Side-chain swaps in a nanobody against a DUF5062 protein

The target is a DUF5062 domain-containing protein from Pseudomonadota: MSKLPNEAELFKKALQVGAVYAKKRAYGEIEETDSVKLKVEFIYKVLVEDKLIQPLAKENISDPNMRHKLALWLSRQLPEGHALLKE

The starting binder is a 125-residue nanobody: EVQLVESGGGLVQAGGSLRLFCAASGFTFSDYVMAWLRQAPGKRREWVAYITDGGSTNYADSVRDRFTISRDNAKNTVSLQMNSLKPEDTAIYFCAADGFSSLLFRRFQRLIEHWGQGTQVTVSS

The site spans target helices bearing L38, E41, F42, K45 and V46, and a loop that includes Y27, E29 and D34. The nanobody meets it mainly through CDR3, its third binding loop. Numbering is sequential along each chain, with no antibody scheme, and every swap is in the binder. None of these binders has been made or tested; structures and outcomes alike are computed.

1. Binder D98 forms a salt bridge with target K45, while D53 in CDR2 has no steady partner. Should D53L+D98F bind worse than the starting design, our first running best? Prediction: yes, far worse. No reliable bound arrangement emerges. Losing the salt bridge is a plausible cause, but the two swaps cannot be separated.

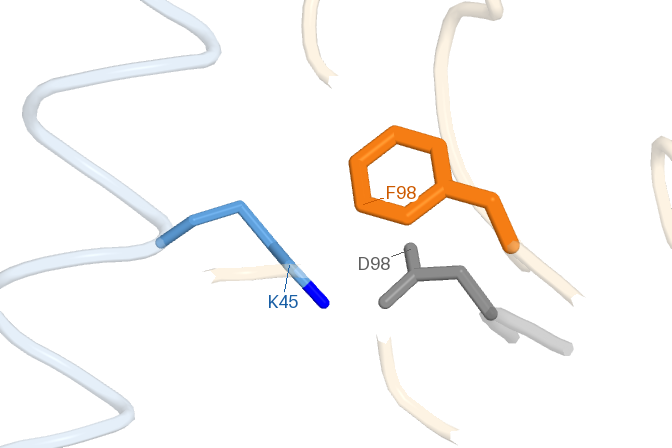
D98F beside target K45, with the old side chain gray, the new one orange and target residues blue. Only one of the repeated predictions is pictured each time, with dashes for its possible hydrogen bonds; the description keeps to bonds found in a majority of the models.

2. Binder L111 nestles among target Y27, F42, K45, V46 and E49. Is complex formation favored or disfavored by L111N? Prediction: strongly disfavored. The mutant cannot be placed with confidence, probably because a polar amide is a poor substitute for leucine in a largely greasy pocket.

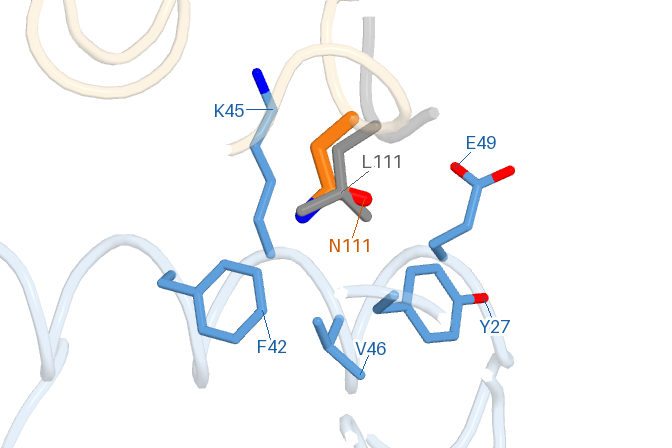
L111N with target Y27, F42, K45, V46 and E49.

3. Binder F108 lies against target G28 and F42. Does F108Y impair binding? Prediction: yes, severely. Tyrosine adds only a hydroxyl, which suggests little tolerance for a polar group at the ring's tip, though there is no trustworthy complex to inspect.

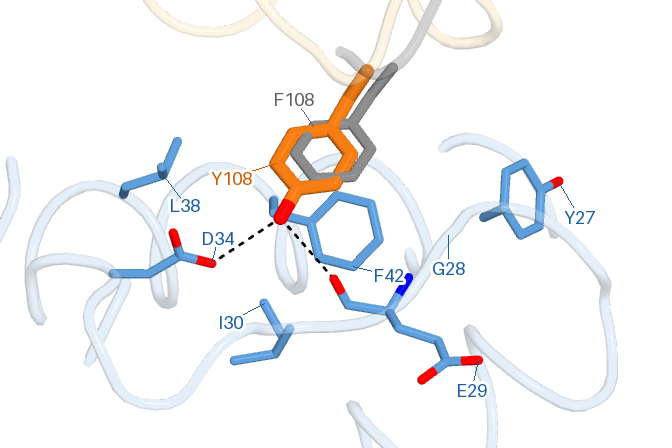
F108Y with target G28, E29, L38 and F42.

4. Binder R110 hydrogen-bonds to the backbone of target R25 and A26 and leans on Y27. If it changes along with the ring that touches target G28 and F42, how does F108M+R110K compare with the running best? Prediction: it falls short in affinity. Its placement is uncertain. Methionine lacks the flat ring and lysine the forked hydrogen-bonding tip, and either loss could matter.

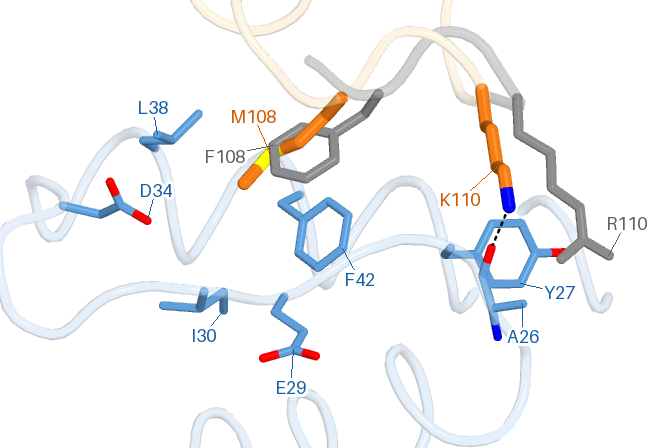
F108M+R110K with target A26, Y27, E29 and F42.

5. Suppose R110G alone removes the side chain that holds target R25, A26 and Y27. What happens to binding? Prediction: it probably weakens. Glycine makes no lasting contact, and binder L111 loses touch with target E49. Arginine's contacts seem worth having despite the nearby positive charge of target R25.

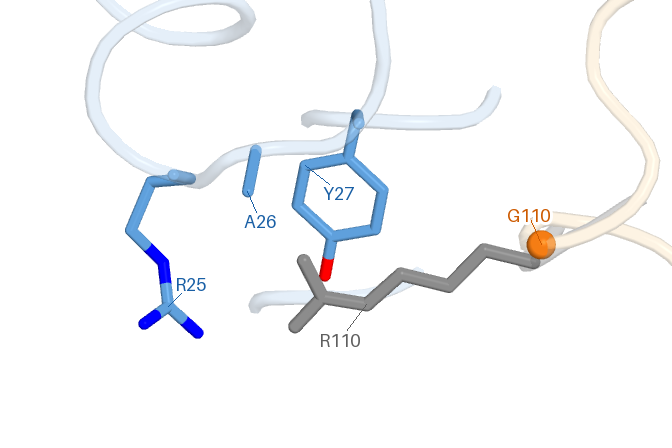
R110G with target R25, A26 and Y27.

6. Binder F100 rests on target E41, Y44, K45, I61 and M66. Should we expect F100V to bind worse than the running best? Prediction: no, it should bind far better. Valine keeps all those partners except E41, against which binder S101 now settles. Perhaps the smaller side chain lets the loop seat more comfortably. This mutant becomes the running best, and F100V is carried forward.

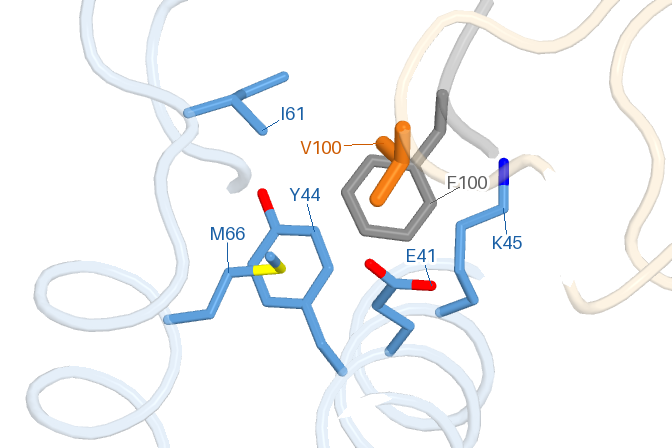
F100V with target E41, Y44, K45, I61 and M66.

7. In the new running best, binder F108 touches target G28, E29, L38 and F42. Does F108Y favor or disfavor the complex here? Prediction: it disfavors it heavily. Tyrosine hydrogen-bonds to the backbone of target E29 but leaves G28 and L38. Binder R107 loses its own bond to that backbone and gains a salt bridge with target E31. The hydroxyl appears to displace a useful neighbor.

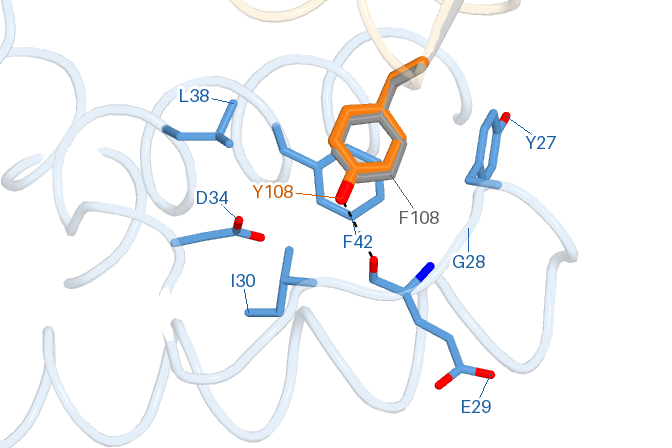
F108Y with target G28, E29, D34, L38 and F42.

8. Binder L104 sits against target F42 and K45. Does L104I impair binding? Prediction: no, binding is left about the same. Isoleucine keeps only the K45 contact, so a similar hydrophobic side chain seems sufficient. The swap is not kept.

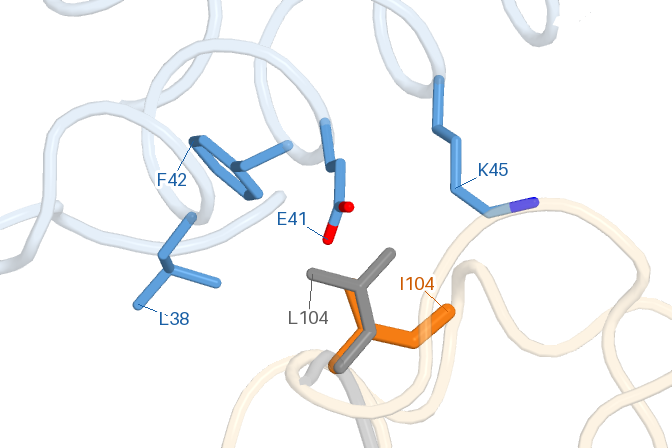
L104I with target L38, E41, F42 and K45.

9. Binder E113 forms salt bridges with target K45 and K58, while binder F108 spans target G28, E29, L38 and F42. How does F108Y+E113D compare with the running best? Prediction: it falls far short. Aspartate reaches only K45, and tyrosine again takes over the target E29 backbone from binder R107. Since F108Y alone does badly, we learn little about E113D.

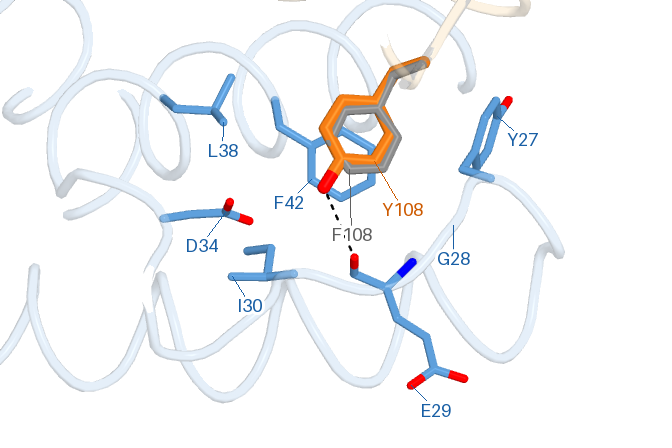
F108Y amid target G28, E29, L38 and F42.

10. Binder V33, in CDR1, has no regular contact with the target. What happens if we introduce V33T? Prediction: probably little change in binding. Threonine finds no partner either, as suits a position away from the interface, and the running best stands.

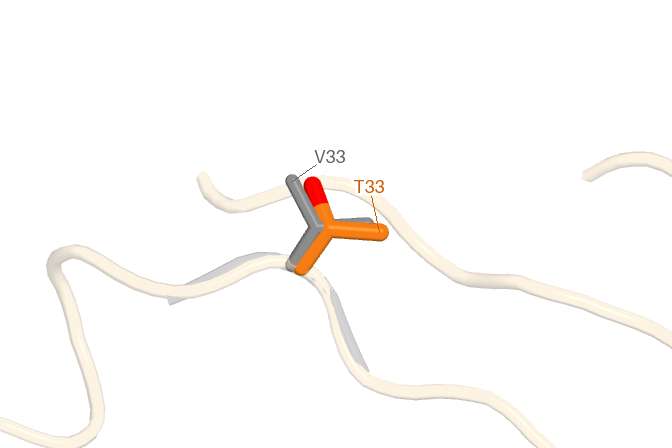
V33T, with no target residue near enough to draw.

11. Binder S101 touches target E41 and hydrogen-bonds to it. Should S101P bind worse than the running best? Prediction: yes, much worse. Proline only grazes E41, and binder L103 loses its contact with target K37. Proline has no hydrogen-bond donor and restricts the backbone, and either property could explain the result.

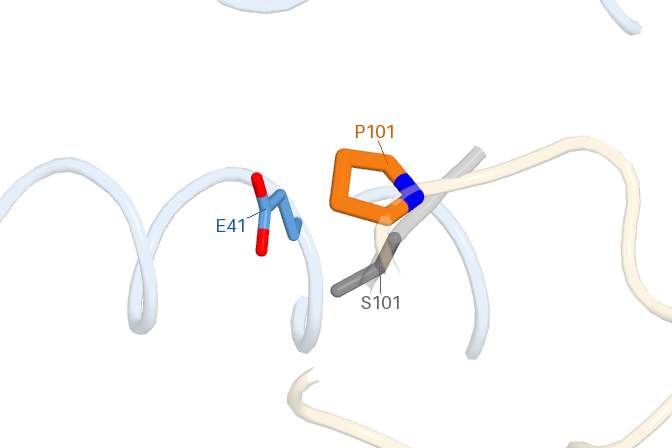
S101P beside target E41.

12. Binder L103 lies along target K37 and L38. Is complex formation favored or disfavored by L103D? Prediction: disfavored. Aspartate merely brushes L38 and forms no salt bridge with K37, although binder V100 gains contact with target E41. Apparently the lysine is useful here for its hydrocarbon stem more than its charge.

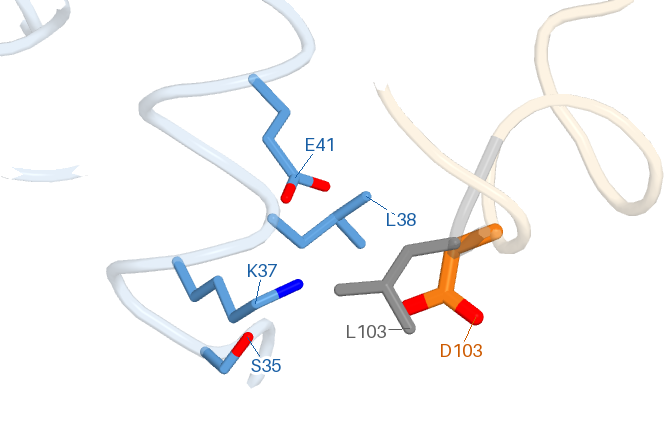
L103D with target S35, K37, L38 and E41.

13. Recall that binder E113 pairs with target K45 and K58. Does E113F impair binding? Prediction: yes, greatly. The ring rests on target E49, but both salt bridges are gone. Added bulk seems a poor exchange for a negative charge beside two lysines.

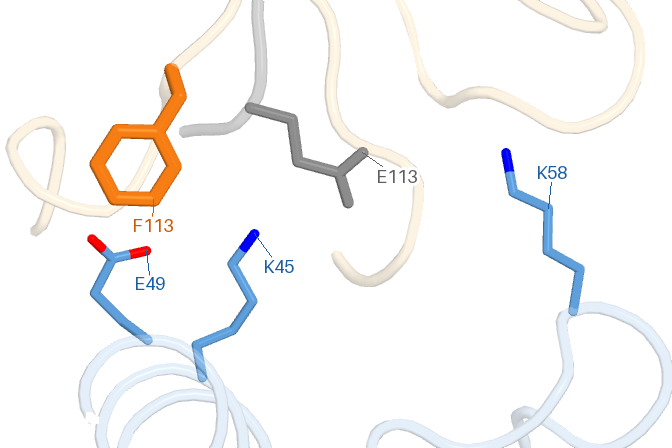
E113F with target K45, E49 and K58.

14. Binder R107 hydrogen-bonds to the backbone of target E29 and forms a salt bridge with target D34. How does R107H compare with the running best in affinity? Prediction: it falls far below. No dependable binding position is found. Histidine, shorter and mostly uncharged, probably cannot serve both partners.

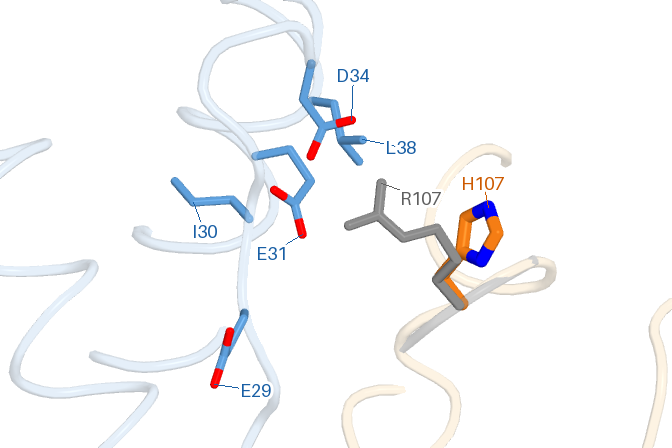
R107H with target E29, E31 and D34.

15. Binder S101 bonds to target E41, and binder E113 to target K45 and K58. Suppose we make S101N+E113H: what becomes of binding? Prediction: it likely weakens sharply. Asparagine preserves the E41 contacts, while histidine trades both salt bridges for a hydrogen bond to target E49. Binder V100 exchanges target Y44 for E41, binder L111 loses a backbone hydrogen bond to target K45, and binder D98 comes close to the like-charged E41. The missing acid would fit the E113F result, but asparagine may contribute too.

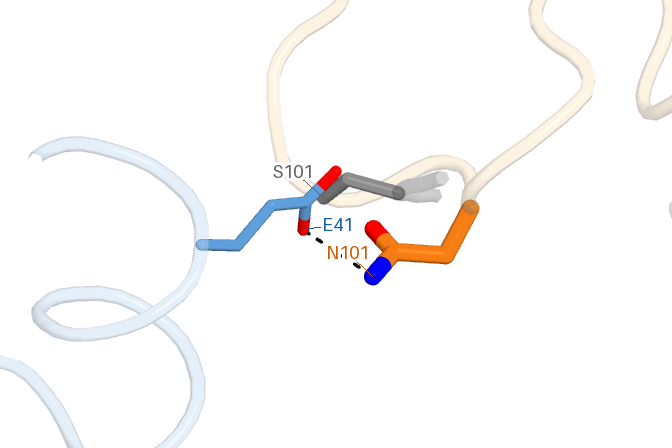
S101N beside target E41.

16. Binder L104 touches target F42 and K45, and binder F108 touches target G28, E29, L38 and F42. Should L104I+F108Y bind worse than the running best? Prediction: yes, by a wide margin. Isoleucine gives up F42 and tyrosine gives up L38. Tyrosine again bonds to the E29 backbone, which binder R107 abandons for target E31. The single swaps point to F108Y as the likely cause.

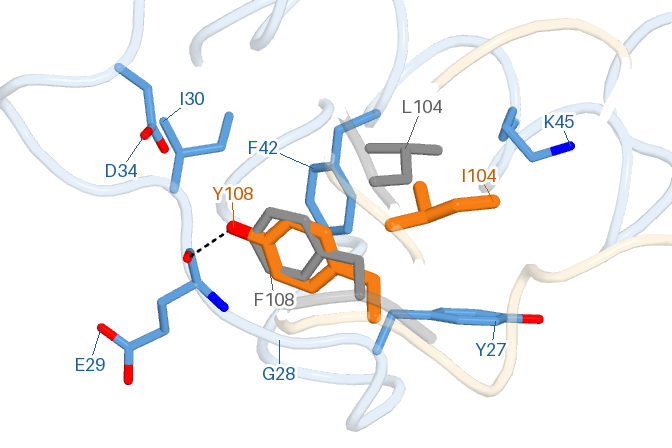
L104I+F108Y with target G28, E29, F42 and K45.

17. Binder L111 fills the pocket of target Y27, F42, K45, V46 and E49, with a backbone hydrogen bond to K45. Does L111F favor or disfavor the complex? Prediction: it strongly disfavors it. Phenylalanine retains all these contacts, yet binder R110 loses its bonds to the backbone of target R25 and A26. The larger ring may push its neighbor out of position.

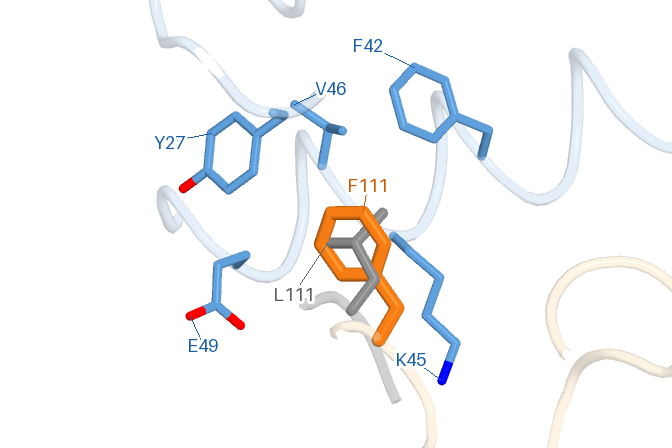
L111F with target Y27, F42, K45, V46 and E49.

18. Binder I112 has no steady partner on the target, while binder E113 bridges target K45 and K58. Does I112V+E113D impair binding? Prediction: no, it improves binding. Valine likewise makes no steady contact, and aspartate keeps only the K45 bridge. The contacts do not explain the gain, and neither swap can take the credit alone. Both are kept.

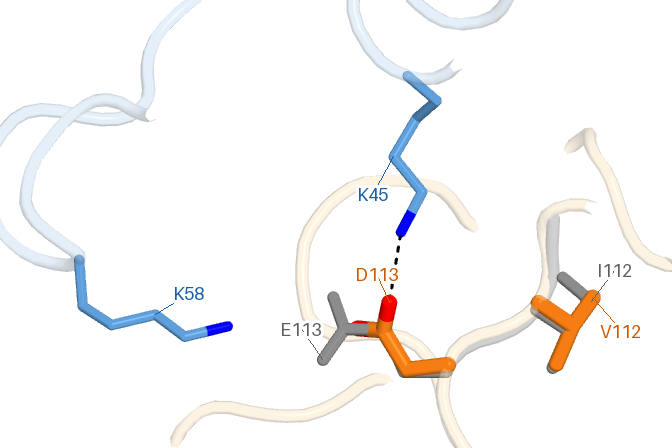
I112V+E113D with target K45 and K58.

The overall best is F100V+I112V+E113D, which has a confidently modelled interface and is predicted to bind far better than the start: EVQLVESGGGLVQAGGSLRLFCAASGFTFSDYVMAWLRQAPGKRREWVAYITDGGSTNYADSVRDRFTISRDNAKNTVSLQMNSLKPEDTAIYFCAADGVSSLLFRRFQRLVDHWGQGTQVTVSS

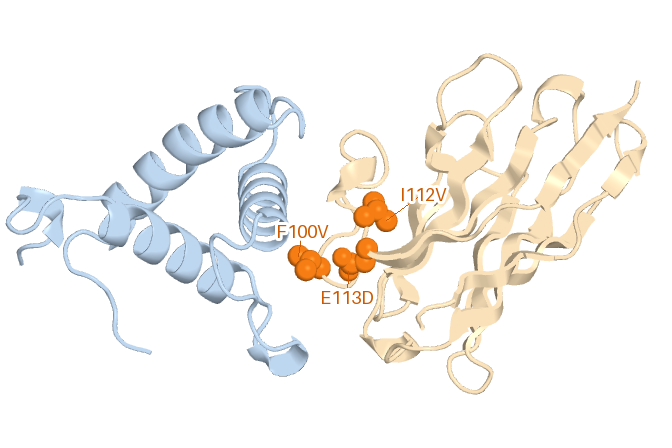
The whole final complex, target pale blue and binder pale orange, with the side chains changed by F100V+I112V+E113D as orange spheres.

So what does this target want from a binder? The predictions favor a CDR3 with carefully sized hydrophobic side chains: valine over phenylalanine at 100, leucine at 103, leucine or isoleucine at 104, phenylalanine at 108 and leucine at 111. Around these they favor arginines at 107 and 110 to hold the backbone in and beside the target's loop, serine at 101 for target E41, and an acid at 113, and probably at 98, for target K45. Aspartate at 113 does well when paired with valine at 112.

They argue against tyrosine at binder position 108, a polar or bulkier residue at 111, proline at 101, aspartate at 103, and giving up either arginine or the acid at 113. On this surface, a swap that keeps its own contacts, or even adds a hydrogen bond, can still be predicted to bind worse when a neighbor loses its hold.